Designing a minibinder against a barietin-like protein from Centruroides

This site posed a problem of mixed chemistry. Its strands and loops set greasy and aromatic side chains, which favor burial, beside charged groups and exposed backbone, which need polar partners once water is displaced. The target was the snake venom vascular endothelial growth factor toxin barietin-like protein from Centruroides, or possibly one domain of it, and the binder was an 87-residue helical miniprotein. All structures and binding outcomes here were computed, not measured.

Target sequence: MITTMIMHIFFLLELMETSESSLRLSEHLIRMDKFGRCKYPLPKVVNVWSELPEELRRENVKYRPKCTILYRCSDDSGCCSLDSDHCVAEKMEEIQLEFYEFSMVFDSIVQKTTTLTFRNHTTCECRRRNQTGPTTVT

Starting binder: SIEEEVRRFLEALGNDEELERYAEEMVEAVREGRLNEEGWSAASRALERVARRQGRARGASPAGVEARFREIIRQFQEIIWRAIDED

A model of the two together, with the target as the first chain:
Amino acid sequence: MITTMIMHIFFLLELMETSESSLRLSEHLIRMDKFGRCKYPLPKVVNVWSELPEELRRENVKYRPKCTILYRCSDDSGCCSLDSDHCVAEKMEEIQLEFYEFSMVFDSIVQKTTTLTFRNHTTCECRRRNQTGPTTVT
Amino acid sequence: SIEEEVRRFLEALGNDEELERYAEEMVEAVREGRLNEEGWSAASRALERVARRQGRARGASPAGVEARFREIIRQFQEIIWRAIDED
């Protein structure tokens, strides 16, 4: 039995375990290039009331579920190369979700299924926070 | 809890068996994300019947019975409204 080879294998396995708990620079750069760019939104739990247009925010009306999941671009969803940029939506699409709607009217409560429309971000891009327009040339 | 609120409400109305059944059915429906319109109507009729019975026992005027009925239906409506939030 080759005891020396077994000890080398064990030592290499321990190094691999230690390396898995930390990243070398090249590995970290690859991870950021693959997953850290401002490209795709992340799912975010949002309060339905906060997302409703003002005309749908009526005190005698409740929607259930109280929260929903929408995909949003932010600095949390991707890193921009320039400090002057932030991660924002590039493309959006409307999403329709069914909710229970409860309305309090006179001496009763009315329930129905209703459809509410929200916007999901579908792709993200970096954009300047305080971009000024072109210099005016006289 | 909503169960405790319903129990106290029913106790104040004399633990009427028919009303208890309708109230429990309505709370269950709301928790399942449904409101039974037939059940609401049945509960309202039972509430009116109880209010008239209590009024007769106390010698209340017709206006007094009507005021009592409106008060208890409003209390029931508020309990159901809060039950929606427990979903």

At the start, the binder's fourth helix laid Gln77, Ile80, Trp81, Ile84 and Asp85 against the target. Trp40 joined in from the third helix, while the loop from Gly33 to Leu35 hydrogen-bonded through its backbone to target Gln111. Each mutant was made from the current lead, initially this design, and compared with it.

Basically, glutamate in place of Gly33, with alanine in place of Asp85, pushed predicted binding downward. Gly33 had hydrogen-bonded to target Gln111, and Asp85 had formed salt bridges with target Lys62 and Arg64. Alanine cannot pair with those charges, a plausible cost, but the mutant had no reliable pose and the two mutations could not be separated.

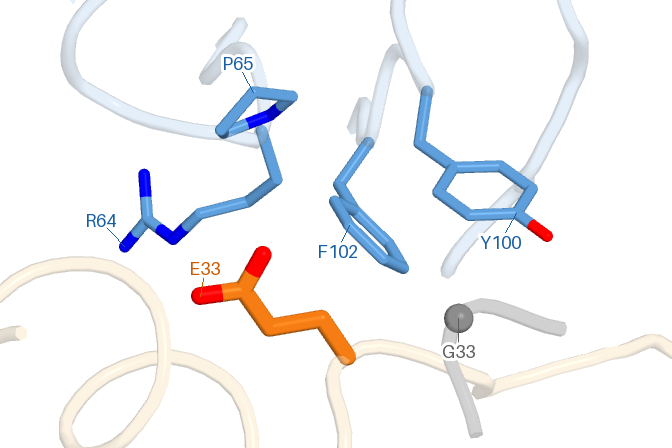
Glutamate in place of Gly33 near target Arg64, Tyr100 and Phe102, with the old side chain gray, the new one orange and target residues blue. Only one of the repeated predictions is pictured each time, with dashes for its possible hydrogen bonds; the description keeps to bonds found in a majority of the models.

For the mutant with tyrosine in place of Leu35, threonine in place of Gln77 and glutamate in place of Asp85, predicted binding deteriorated. The model could not place it with confidence. Gln77 had hydrogen-bonded to the backbone of target Phe106 and Ser108, which the shorter threonine might not reach. Leu35's packing on target Ile109 and the geometry of Asp85's salt bridges were also at stake.

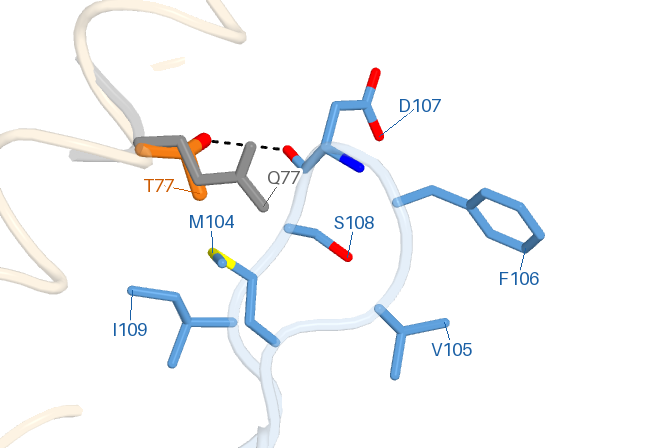
Threonine in place of Gln77, with target residues Met104 through Ile109.

After lysine was put in place of Ser44, the binder showed a predicted gain in affinity. Serine, on the third helix, had made no lasting contact, whereas the long, positive lysine formed a salt bridge with target Asp107. That pairing apparently outweighed the loss of binder Arg34's backbone hydrogen bond to target Gln111. This mutant became the current lead.

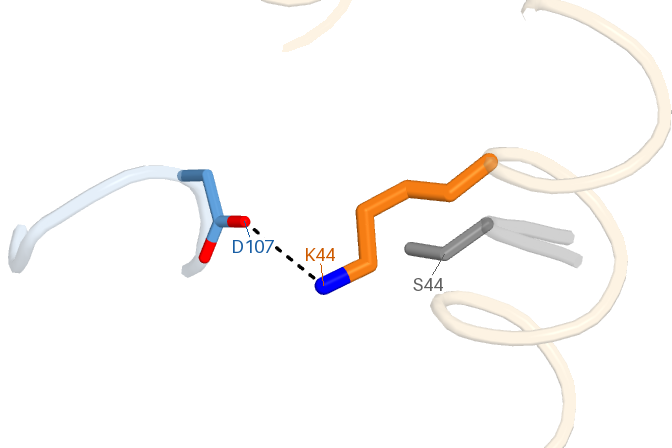
Lysine in place of Ser44, with target Asp107.

Given tyrosine in place of Arg31, glutamate in place of Ile80 and tyrosine in place of Trp81, the model expected greatly diminished binding. No dependable pose emerged. Arg31 had made a backbone hydrogen bond to target Arg64, Ile80 had rested on target Ile109, and Trp81 had spanned both segments of the site. A charge against a greasy residue and a smaller central ring were both reasonable suspects.

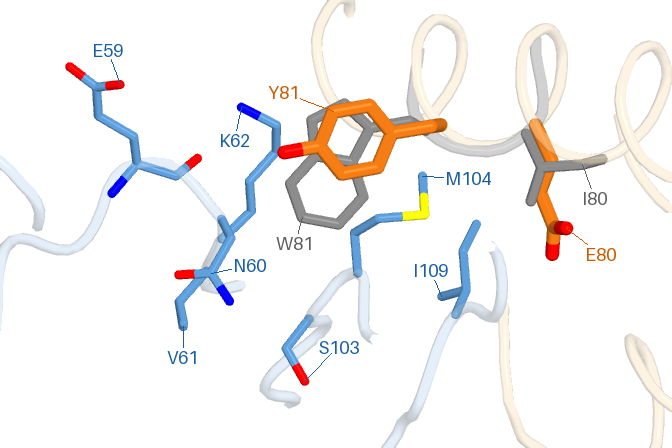
Tyrosine in place of Trp81 and glutamate in place of Ile80, with target Lys62, Met104, Ile109 and their neighbors.

Consider isoleucine in place of Glu32, with arginine in place of Trp40. Predicted affinity was lowered, and the binding geometry became uncertain. Glu32 had only grazed target Arg64, while Trp40 had covered target Ser108 and Ile109. Trading that broad ring for a flexible, charged chain seemed the likelier cause, though it was not tested alone.

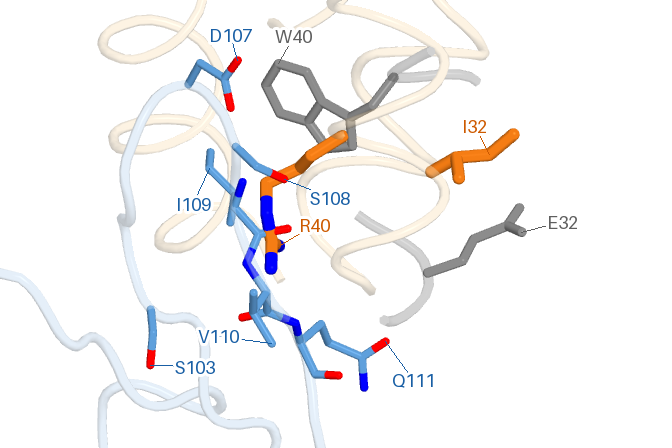
Arginine in place of Trp40 and isoleucine in place of Glu32, laid onto the earlier pose, with target Ser108, Ile109 and their neighbors.

Arginine in place of Lys44, with serine in place of Asp85, pushed predicted binding sharply downward. Lys44 had paired with target Asp107, and Asp85 with target Lys62. Serine gave up its charge, and arginine kept the charge but changed its shape and reach. Without a trustworthy pose, the blame could not be divided.

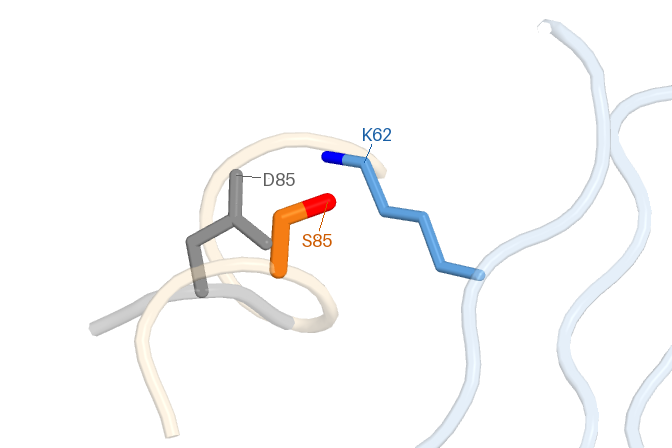
Serine in place of Asp85, laid onto the earlier pose, with target Lys62.

For the mutant with tyrosine in place of Ile84, predicted binding deteriorated severely. Isoleucine had nestled against target Lys62 and Phe102, and this mutation alone left the model unable to settle on a complex. The space probably suited a compact aliphatic group and could not take a long, rigid phenol.

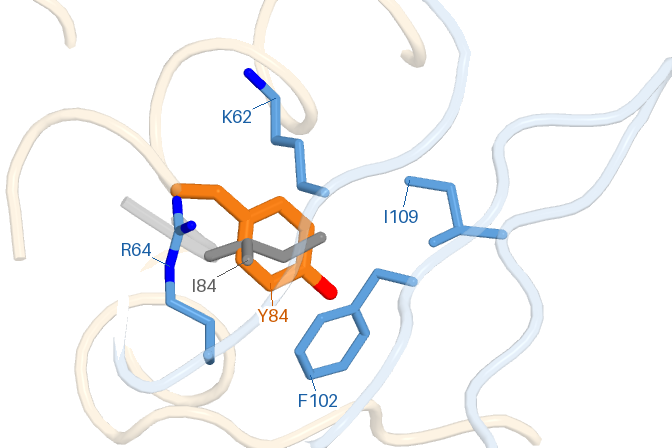
Tyrosine in place of Ile84, with target Lys62, Arg64, Phe102 and Ile109.

With valine in place of Arg70, tyrosine in place of Gln77 and lysine in place of Trp81, the binder showed a large predicted loss in affinity. Its placement was unreliable. Arg70 had lacked a stable contact, so suspicion fell on the others. Tyrosine could hardly copy Gln77's hydrogen bonds to the backbone of target Val105 and Ser108, and lysine offered a charge where Trp81 had covered target Phe102 and Met104.

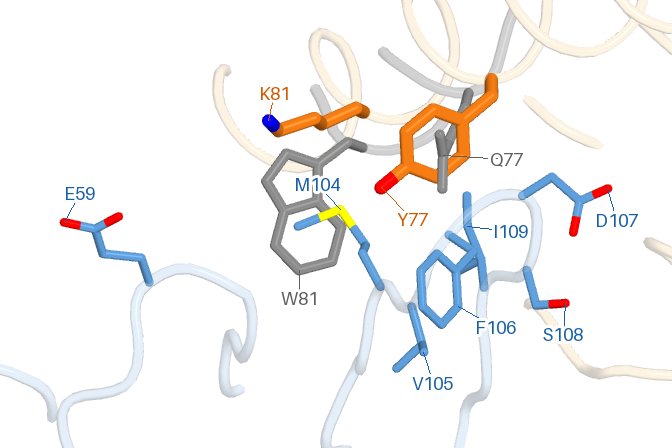
Tyrosine in place of Gln77 and lysine in place of Trp81, with target Glu59 and Met104 through Ile109.

Given valine in place of Ile73, the model expected improved binding. Both side chains packed from the fourth helix against target Asp107, while binder Gln77 stopped touching that aspartate. Valine, one carbon smaller, may have fitted more comfortably, although the contacts did not really explain the gain. Val73 was carried forward with Lys44.

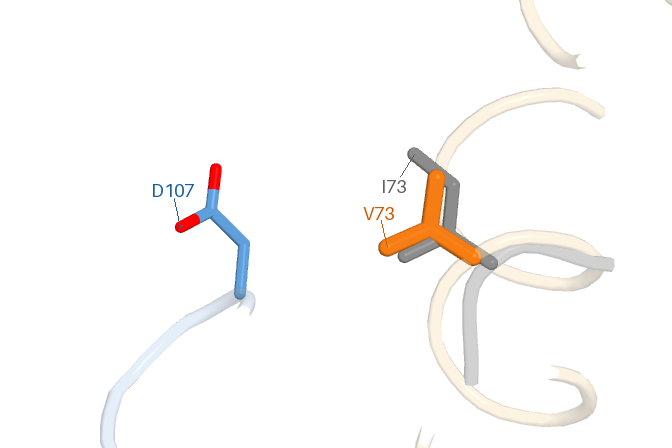
Valine in place of Ile73, with target Asp107.

Consider aspartate in place of Glu32, with histidine in place of Arg70. Predicted affinity was neither raised nor lowered appreciably. Either acid merely brushed target Tyr100, histidine gave up arginine's faint contact with target Phe106, and binder Gln77 touched target Asp107 again. Both positions appeared peripheral, and the current lead stood.

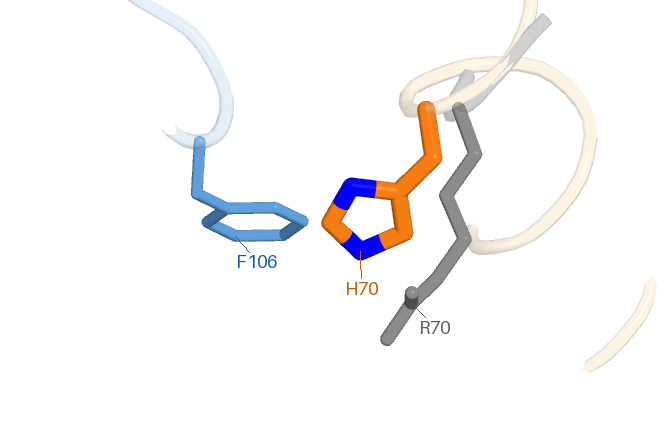
Histidine in place of Arg70, with target Phe106.

Basically, isoleucine in place of Leu19, glutamine in place of Lys44 and valine in place of Ile84 pushed predicted binding steeply downward. Position 19 lay off the interface, and valine kept Ile84's contacts with target Lys62, Arg64 and Phe102. Glutamine exchanged the salt bridge to target Asp107 for a hydrogen bond to its backbone. That lost charge pair was the most visible cause, though looser packing by valine could have contributed.

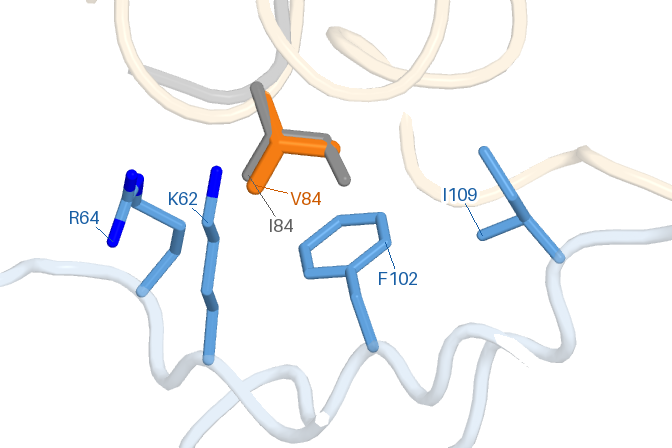
Valine in place of Ile84, with target Lys62, Arg64, Phe102 and Ile109.

For the mutant with only tyrosine in place of Leu35, predicted binding deteriorated. Tyrosine kept leucine's contacts with target Ile109 and Gln111, reached target Phe102 and hydrogen-bonded to the Ile109 backbone. Binder Gly33 also gained a backbone hydrogen bond to target Tyr100. However, binder Trp40 came off target Ile109 and binder Val73 off target Asp107, suggesting that the larger ring won its contacts by displacing better ones.

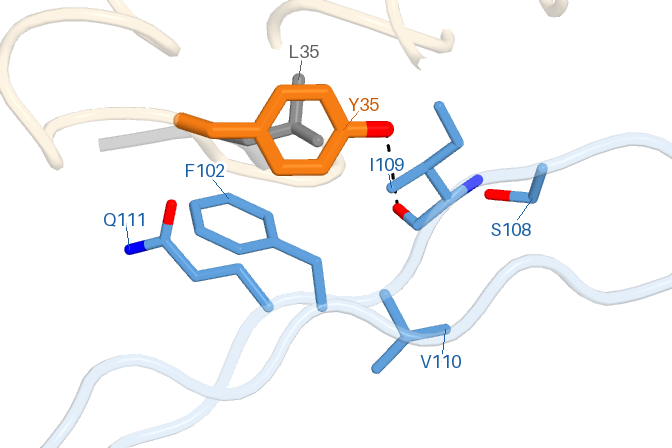
Tyrosine in place of Leu35, with target Phe102, Ile109 and Gln111.

After glycine was put in place of Trp81, the binder showed a large predicted loss in affinity. The indole had lain against target Asn60, Val61, Lys62, Phe102, Ser103, Met104 and Ile109, and without it no convincing pose remained. Glycine removed that whole packing surface and may also have loosened the helix.

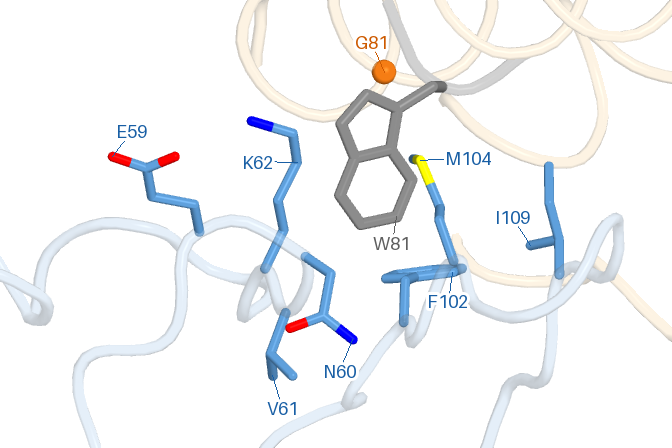
Glycine in place of Trp81, with target Asn60, Val61, Lys62, Phe102, Met104 and Ile109.

Given glutamine in place of Gly39 and leucine in place of Ile72, the model expected improved binding. Neither position held a contact before or after, but binder Arg31 gained a backbone hydrogen bond to target Arg64, and binder Gln77 packed on target Asp107. Both new residues favor helices more than the old ones, so they may have steadied the third and fourth helices. The pair entered the current lead.

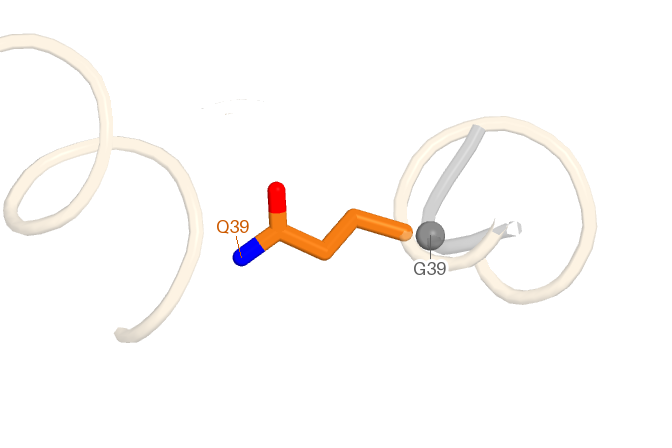
Glutamine in place of Gly39, with no target residue close enough to draw.

Consider serine in place of Val73. Predicted affinity was lowered. Valine had packed on target Asp107, and serine made no persistent contact. Taken with the isoleucine result, this suggested a size optimum, with enough hydrocarbon to touch the target loop but no more.

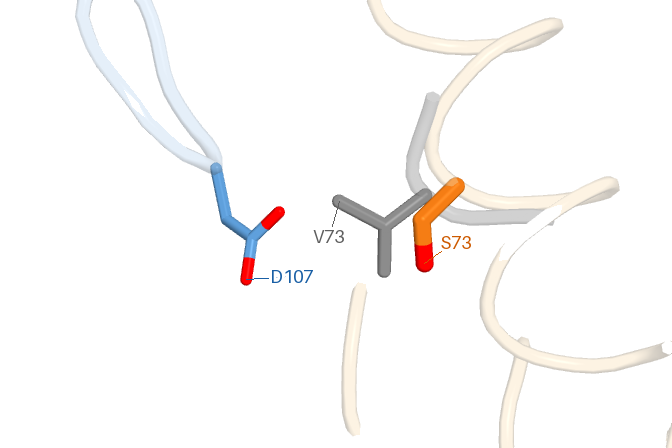
Serine in place of Val73, with target Asp107.

Arginine in place of Phe69 left predicted binding essentially where it was. Neither residue engaged the target from this part of the fourth helix, which probably explained why so drastic a chemical change mattered so little. Phe69 stayed.

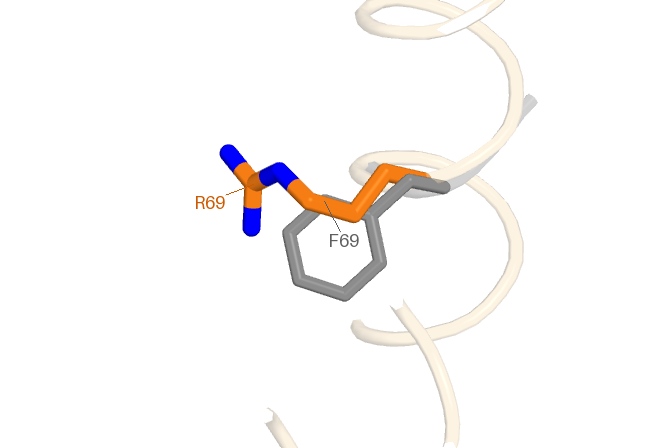
Arginine in place of Phe69, with no target residue close enough to draw.

For the mutant with lysine in place of Leu35, isoleucine in place of Glu78 and tryptophan in place of Ile80, predicted binding deteriorated badly. No well-defined complex resulted. Glu78 had scarcely met target Met104, but Leu35 and Ile80 had both packed on target Ile109. Adding charge on one side of that residue and bulk on the other could have spoiled the hydrophobic cluster.

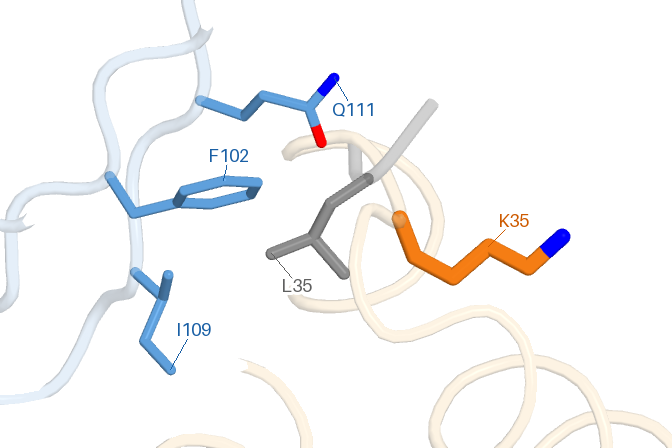
Lysine in place of Leu35, with target Phe102, Ile109 and Gln111.

With arginine in place of Gln75, the binder showed rough parity in predicted affinity with the current lead. Neither side chain held on to the target, so the added charge presumably found no partner. The mutation was not kept.

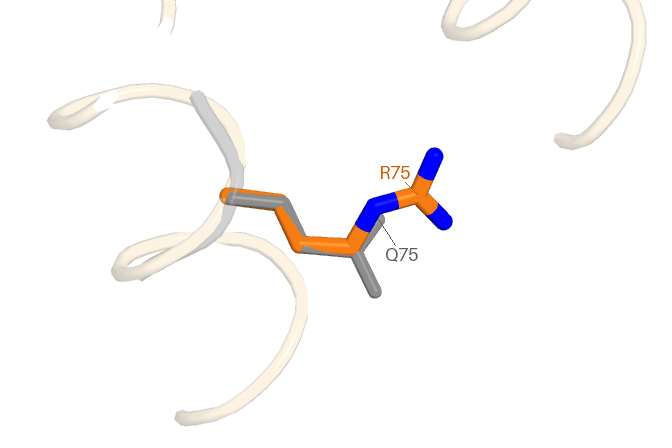
Arginine in place of Gln75, with no target residue close enough to draw.

Given aspartate in place of Gly14, isoleucine in place of Leu19 and arginine in place of Gly33, the model expected improved binding. Positions 14 and 19 stayed clear of the target. Arg33 kept the backbone hydrogen bond to target Gln111 and laid its side chain on target Arg64, Tyr100 and Phe102. Target Arg64 gained packing from binder Ile84 and a salt bridge from Asp85 but lost backbone hydrogen bonds with Arg31 and Ile84, and Asp85 stopped packing on target Lys62. The new surface buried by Arg33 plausibly outweighed the like charge of target Arg64, though no mutant isolated it. All three mutations were kept.

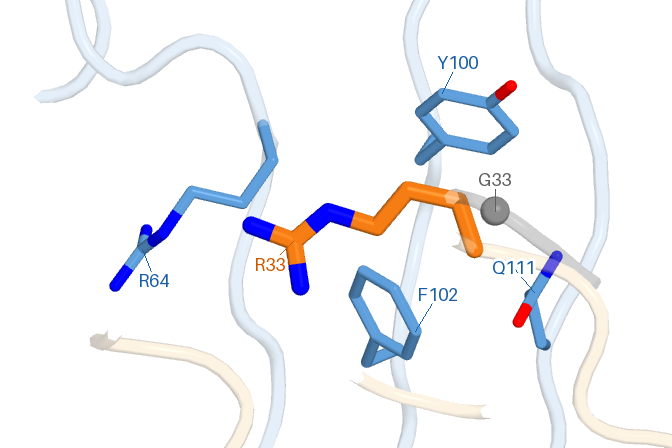
Arginine in place of Gly33, with target Arg64, Tyr100, Phe102 and Gln111.

That mutant was the best design overall, carrying Asp14, Ile19, Arg33, Gln39, Lys44, Leu72 and Val73. Its interface was modeled confidently, and its predicted binding was far better than at the start.

Final binder: SIEEEVRRFLEALDNDEEIERYAEEMVEAVRERRLNEEQWSAAKRALERVARRQGRARGASPAGVEARFRELVRQFQEIIWRAIDED

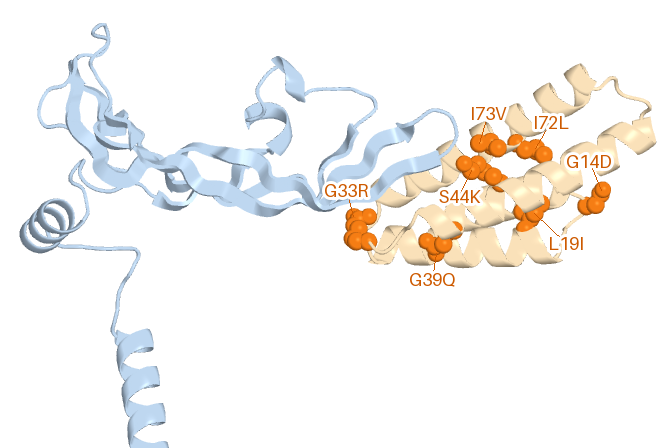
The whole final complex, with the target pale blue, the binder pale orange and side chains that differ from the start as orange spheres.

For this target, the predictions favored a hydrophobic center with well-placed charges around it. On the binder, that meant tryptophan at 81 across both target segments, a compact isoleucine at 84 beside target Phe102, and Leu35, Trp40 and Ile80 around target Ile109. Target Asp107 was best served by lysine at 44 and a small nonpolar valine at 73. Less certainly, because they were changed only alongside other positions, the predictions favored glutamine at 77 for the target's backbone, aspartate at 85 for target Lys62 and Arg64, arginine at 33 over the aromatic patch, and helix-friendly residues at 39 and 72. They argued against tyrosine at 35 or 84, stripping back the side chain at 73 or 81, and combinations that removed a salt bridge or put charge into the hydrophobic center.